Scientist: The target is an acyl carrier protein from Streptomyces, with this sequence: MNMEPSLTERRLIDEVIAPLLGFAPTELDRDLTELGVDSLKILHILDEAETLFAVEFAPADLRTNLSVAGICAVIDRS

The starting minibinder is: SPDIDELIRKLERIKGRVSPEAAEKVEEAIRALRRAAREGTLSEEKARKFIRIAGFIEAFLEDAKRDPDAATSKEVVEDMLEKVREEIIDAA

In silico complex, binder last:
Amino acid sequence: MNMEPSLTERRLIDEVIAPLLGFAPTELDRDLTELGVDSLKILHILDEAETLFAVEFAPADLRTNLSVAGICAVIDRS
Amino acid sequence: SPDIDELIRKLERIKGRVSPEAAEKVEEAIRALRRAAREGTLSEEKARKFIRIAGFIEAFLEDAKRDPDAATSKEVVEDMLEKVREEIIDAA
């Protein structure tokens, strides 16, 4: 569990996730479905993240979990 | 509407790749989209967003077909389809 978000994680949270959810998640390594985020909201998060970071997500890139940290790891290695 | 037509084509492809129960839900979304096209009740912006969302669903179906233990299993994808159906119907 990260105690302090990376720059990428902060941008994703502040500019995508918090506007969509109405709150900023603090458990950044935890799968968003385990935090109660429905699967469609996760698709909206991925779509907006692609635009914000100019990346393209493949499902295989997100295979292990759909956490803030996991999404950001894909972004950082793009 | 060319965007609604594209969305319908994408959903037709998805319909052929899912369970009969999920396919029925996709067909309901297609019918709503055809009605929205006739009545002009779905904006191009919304249609383009649904096209992108459907694109993720297609990609997840391909991944789930290849690896049944994938984190985004076929069951998860079919749940996504149900929610997309609801969003489309609400938007139309």

Colleague: All the structures here are predicted, and every change in binding is computed from them rather than measured.

Scientist: What does E87→H do to the binder?

Colleague: Predicted affinity falls. In helix 4 of the starting design, E87 rests against target L40 and hydrogen-bonds to target H44. The histidine mutant cannot be placed reliably on the target, so there are no new contacts to interpret. The starting design remains the template for further mutations.

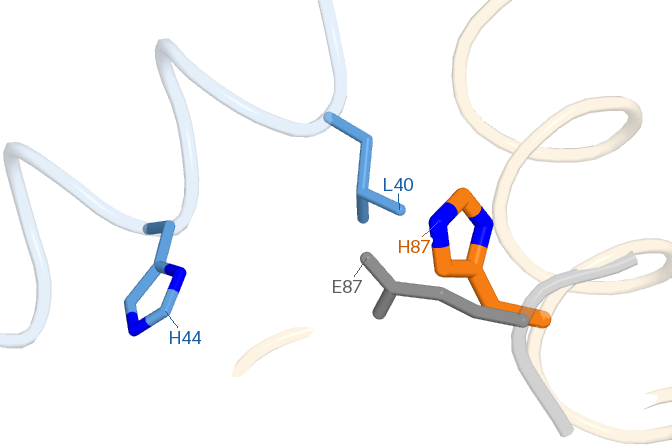
E87→H, with the old side chain in gray, the new one in orange, and target L40 and H44 in blue. In every panel, a dashed line is a polar contact in that particular model; some don't hold up in repeat predictions, and the text doesn't count them.

Scientist: How about F56→L, in helix 3?

Colleague: Predicted affinity rises sharply, and this mutant becomes the template. The phenylalanine contacts target L43, L46, D47 and E50, and leucine keeps all but E50. Binder F60 now reaches target L46, although some contact with target H44 and D38 is lost elsewhere. A smaller hydrophobic side chain may let the helix settle better against the target's leucines.

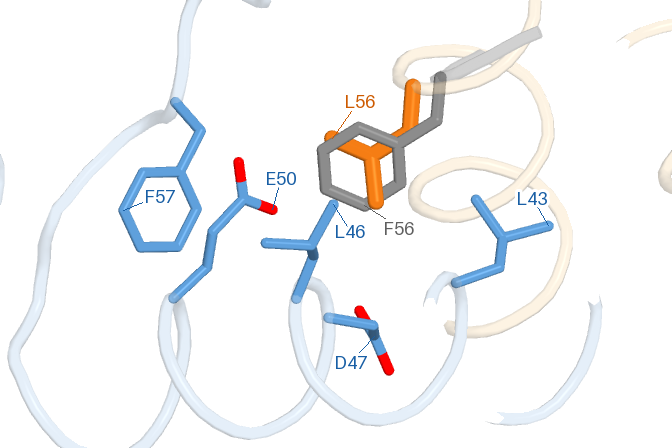
F56→L beside target L43, L46, D47, E50 and F57.

Scientist: And A59→F, along the same helix?

Colleague: That is a far poorer predicted binder. Binder A59 sits against target P59, and with phenylalanine no dependable bound arrangement emerges. The ring may be too large for the space, but that is only an inference.

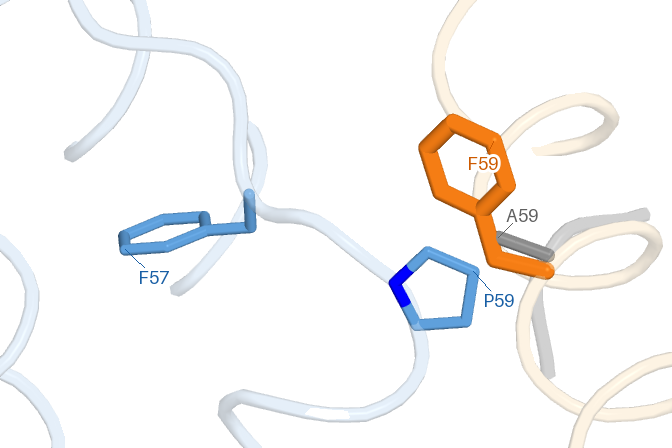
A59→F near target F57 and P59.

Scientist: What happens with M80→V, in helix 4?

Colleague: Predicted affinity falls steeply. Methionine lies against target S39 and L43, while valine touches both and adds target L40, so the contacts alone don't explain the drop. Valine is shorter and branches next to the backbone, which may suit this helical position poorly.

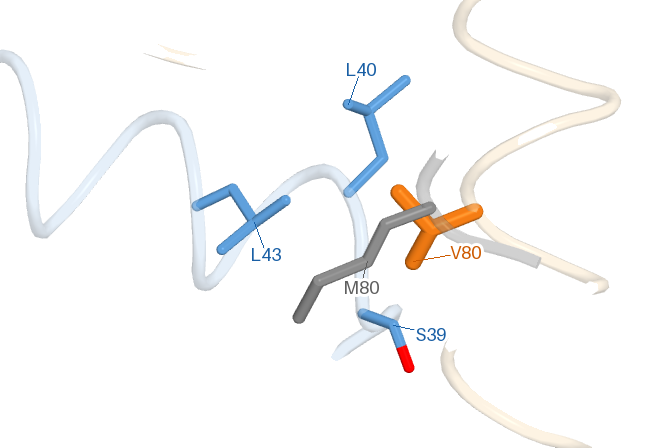
M80→V with target S39, L40 and L43.

Scientist: What about T72→F, in the loop between helices 3 and 4?

Colleague: It is expected to be a much stronger binder, and F72 joins L56 in the template. Threonine makes no lasting contact with the target, whereas phenylalanine meets target L66, and neighbouring binder A71 gains contact with target R63. The ring probably anchors the loop by covering exposed hydrophobic surface.

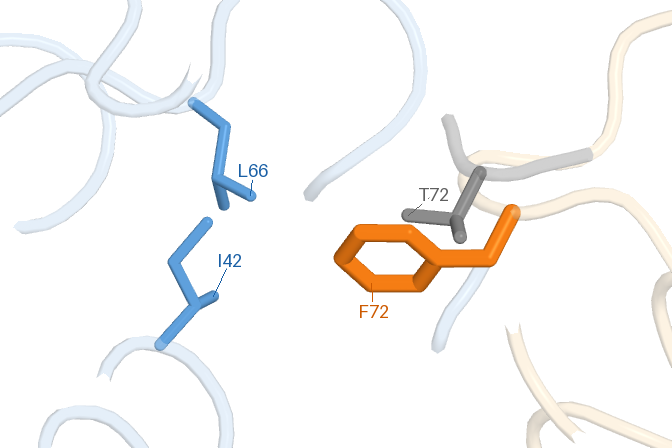
T72→F beside target I42 and L66.

Scientist: How does D69→M/A71→G fare in that loop?

Colleague: Predicted affinity falls. Binder D69 only grazes target R63, while A71 rests on target L62 and R63, and neither replacement holds a steady contact. Losing alanine's methyl group and loosening the loop with glycine could be the cost, but the two mutations aren't separated.

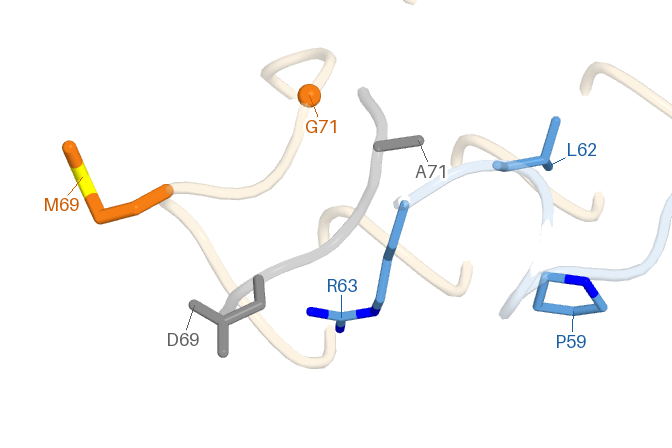
D69→M/A71→G near target P59, L62 and R63.

Scientist: Back in helix 3, what does F60→W give?

Colleague: A poorer predicted binder. Phenylalanine fits among target L46, P59 and L62, and tryptophan trades L62 for target L43. Binder L56 also loses target L46, and binder M80 loses target L43, suggesting that the larger ring disturbs its neighbours' packing.

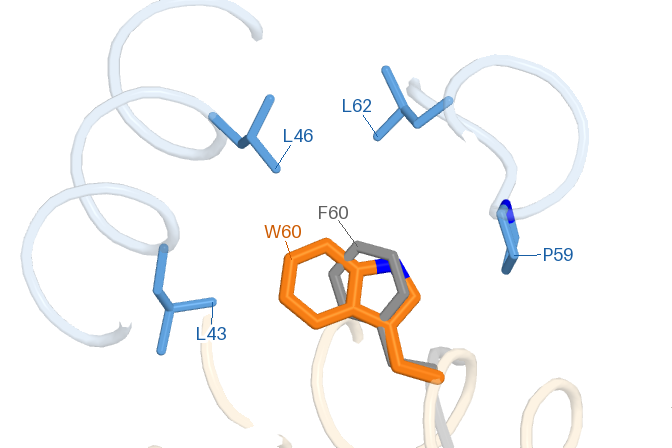
F60→W among target L43, L46, P59 and L62.

Scientist: And L56→W/D67→E?

Colleague: Predicted affinity falls a long way. Tryptophan keeps target L43 and L46 but exchanges D47 for E50, and binder F60 shifts from target L46 to L43. In the loop, glutamate still touches target R63 but lacks aspartate's salt bridge. Either mutation could contribute.

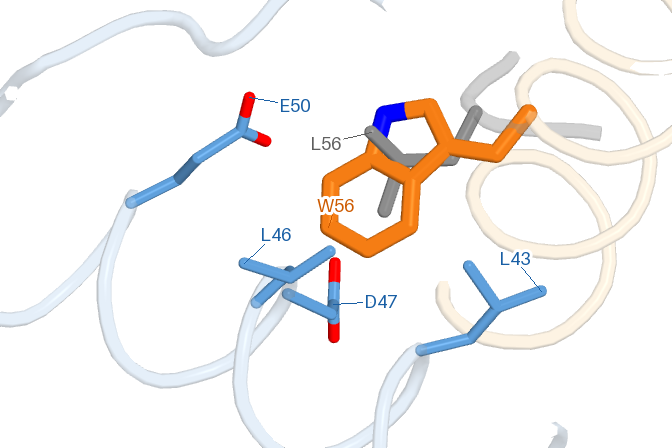
L56→W with target L43, L46, D47 and E50.

Scientist: What does D79→S do in helix 4?

Colleague: Predicted affinity is essentially unchanged, and the template keeps D79. Aspartate hydrogen-bonds to target S39, while serine has no persistent contact. That bond seems to add little, perhaps because water can satisfy the same groups.

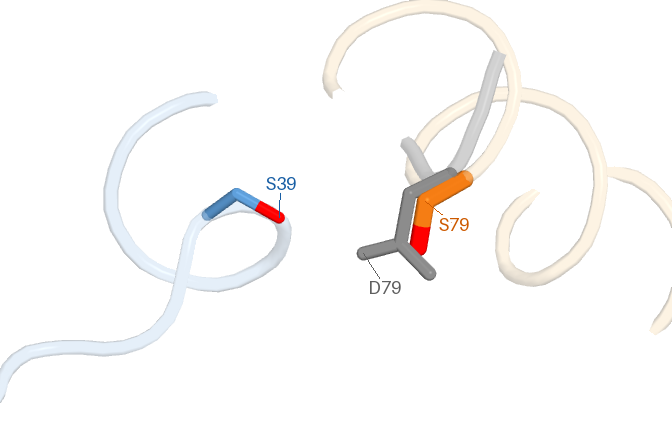
D79→S next to target S39.

Scientist: What about L56→W alone?

Colleague: It is expected to be a much weaker binder, even with D67 intact. Compared with leucine, tryptophan gives up target D47 and reaches target E50, F57 and L62. However, binder F60 loses target L46 and L62, and binder A71 loses target R63. The big ring appears to win its contacts at its neighbours' expense, which fits leucine also outperforming phenylalanine here.

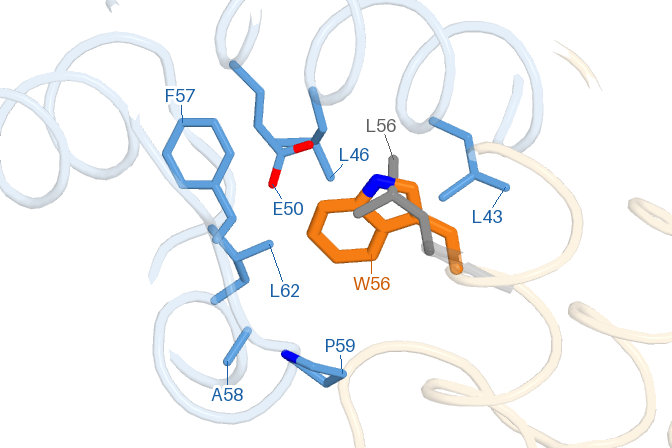
L56→W among target L43, L46, E50, F57 and L62.

Scientist: How does D67→Y/V84→I turn out?

Colleague: Predicted affinity rises, and both mutations enter the template. Tyrosine stays against target R63 without the salt bridge. In helix 4, valine skims target L40 and L43, and isoleucine skims only L40. Binder D69 gains target R63, F72 gains target S39, and F60 gains target L43, while helix 3 sheds some other leucine contacts. An aromatic ring can pair well with arginine, but neither mutation can be credited alone.

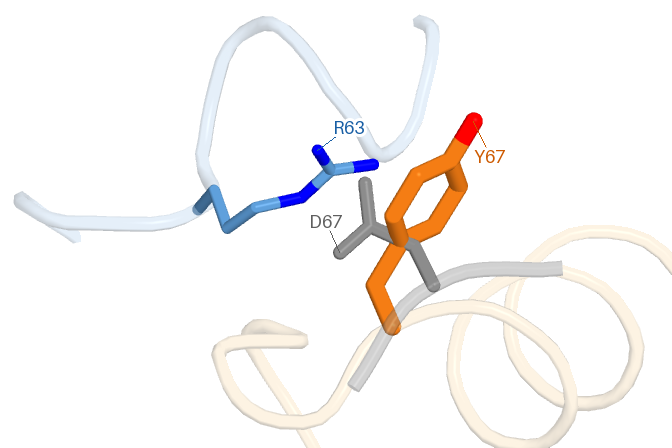
D67→Y beside target R63.

Scientist: What is the effect of M80→Q?

Colleague: Predicted affinity holds about level, so M80 stays. Glutamine keeps methionine's contacts with target S39 and L43, loses target L40, and hydrogen-bonds to the S39 backbone. Set beside the valine result, this suggests that length and flexibility matter more here than being strictly nonpolar.

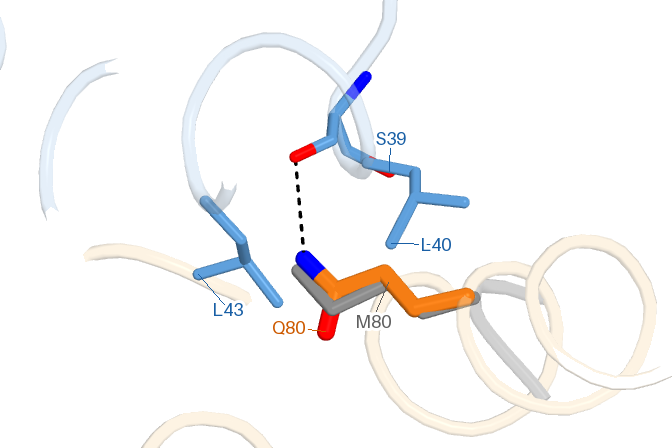
M80→Q with target S39, L40 and L43.

Scientist: And I53→W, in helix 3?

Colleague: That mutant is a much poorer predicted binder. Isoleucine lies against target H44 and D47. Tryptophan adds target L40 and L43 and a hydrogen bond to D47, but binder K49 loses its salt bridges to target D47 and E48, and binder F60 loses target L43. Those losses plausibly outweigh the gains.

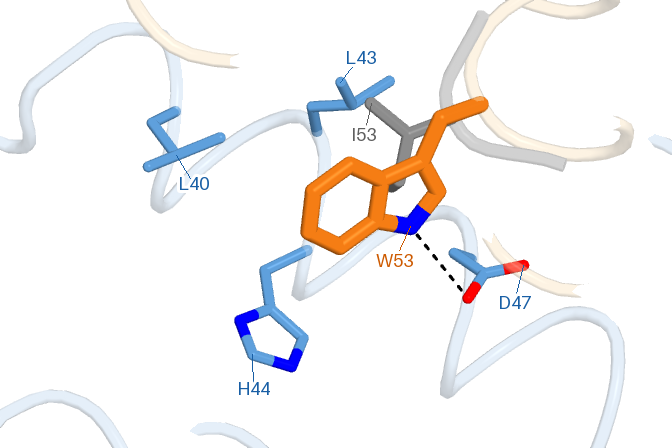
I53→W near target L40, L43, H44 and D47.

Scientist: What comes of A71→W/I84→L?

Colleague: It is expected to be a weaker binder. In this template, alanine only brushes target L62 and R63. Tryptophan reaches target I42 and L66 and hydrogen-bonds to the L62 backbone, but binder F72 loses those same I42 and L66 contacts, so the rings may compete for one patch. Leucine at binder position 84 grazes target L40 as isoleucine does, though its share in the result is unknown.

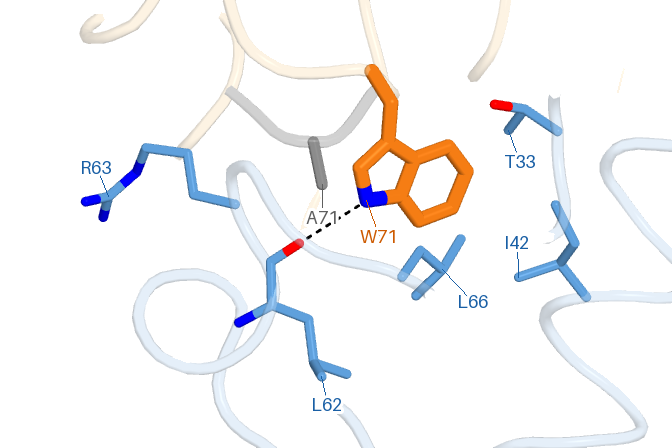
A71→W among target T33, I42, L62, R63 and L66.

Scientist: How about F60→L/F72→T?

Colleague: Predicted affinity falls sharply. Binder F60 covers target L43, L46 and P59, and binder F72 covers target S39, I42, L43 and L66. Leucine makes only glancing contact with target L43 and L62, and threonine with L66. Much hydrophobic packing goes, but undoing T72→F might explain a large drop by itself, so the cost of leucine is uncertain.

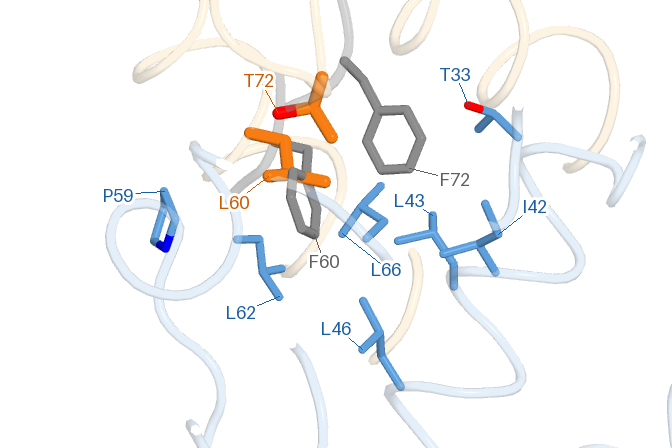
F60→L/F72→T with target I42, L43, L46, P59, L62 and L66.

Scientist: What does I53→H do?

Colleague: It gives a far poorer predicted binder. Histidine swaps isoleucine's contact with target H44 for L43 and hydrogen-bonds to target D47. As with tryptophan, binder K49 loses its salt bridges and F60 loses target L43. A hydrogen-bonding ring here may draw target D47 away from the lysine.

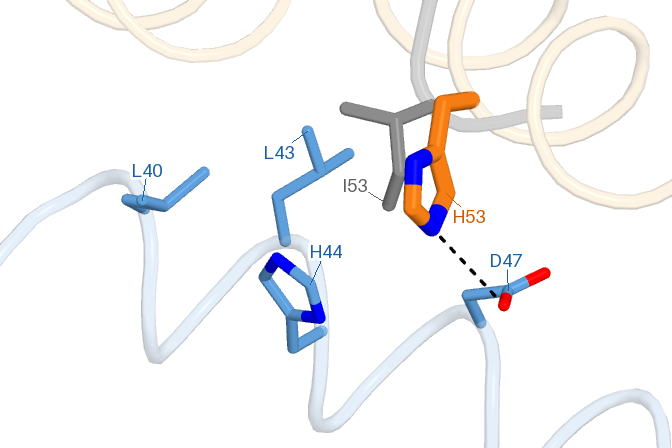
I53→H near target L40, L43, H44 and D47.

Scientist: And V76→N/E87→P, in helix 4?

Colleague: Predicted affinity falls heavily. Valine's faint contact with target S39 gives way to a backbone hydrogen bond. Proline loses glutamate's packing and hydrogen bond with target H44 and scarcely reaches target L40. It also tends to disrupt helices, making it the likelier cause, though the pair doesn't isolate it.

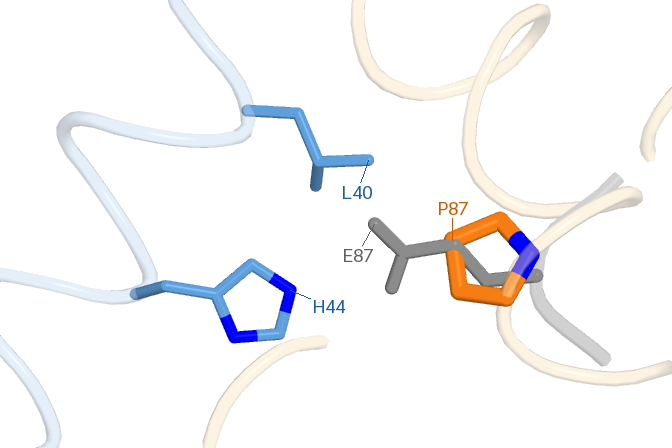
E87→P beside target L40 and H44.

Scientist: Which design ranks highest overall?

Colleague: The one carrying F56→L/D67→Y/T72→F/V84→I. Its interface is confidently modelled, and it is expected to be a much stronger binder than the starting design.

Its sequence is: SPDIDELIRKLERIKGRVSPEAAEKVEEAIRALRRAAREGTLSEEKARKFIRIAGLIEAFLEDAKRYPDAAFSKEVVEDMLEKIREEIIDAA

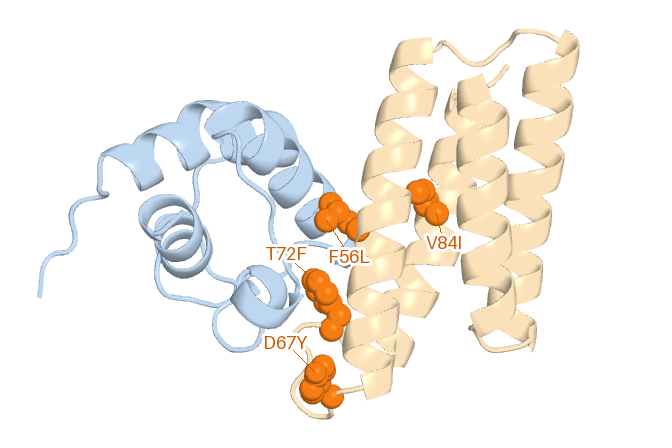
The whole final complex, with the target in pale blue, the binder in pale orange, and side chains that differ from the start as orange spheres.

Scientist: So what does this target want from a binder?

Colleague: The predictions favor well-fitted hydrophobic side chains over target L43, L46, P59 and L66. On the binder, that means leucine at 56, a small alanine at 59, and phenylalanine at 60 and 72. Position 53 does best with isoleucine, and 80 with a long, flexible methionine or glutamine.

Around that core, they favor polar partners: binder K49 and R52 for target D47, K49 also for target E48, D63 for target R63, K83 for target D38, and E87 for target H44. Of these, only E87 is probed directly by mutation. Binder Y67, against target R63, is favored together with I84, while the hydrogen bond from D79 looks dispensable.

They disfavor bulky rings at binder positions 53, 56 and 59, tryptophan at 60, valine at 80 and histidine at 87, and probably proline there too. Above all, they argue against side chains that add contacts of their own while displacing their neighbours' packing or salt bridges.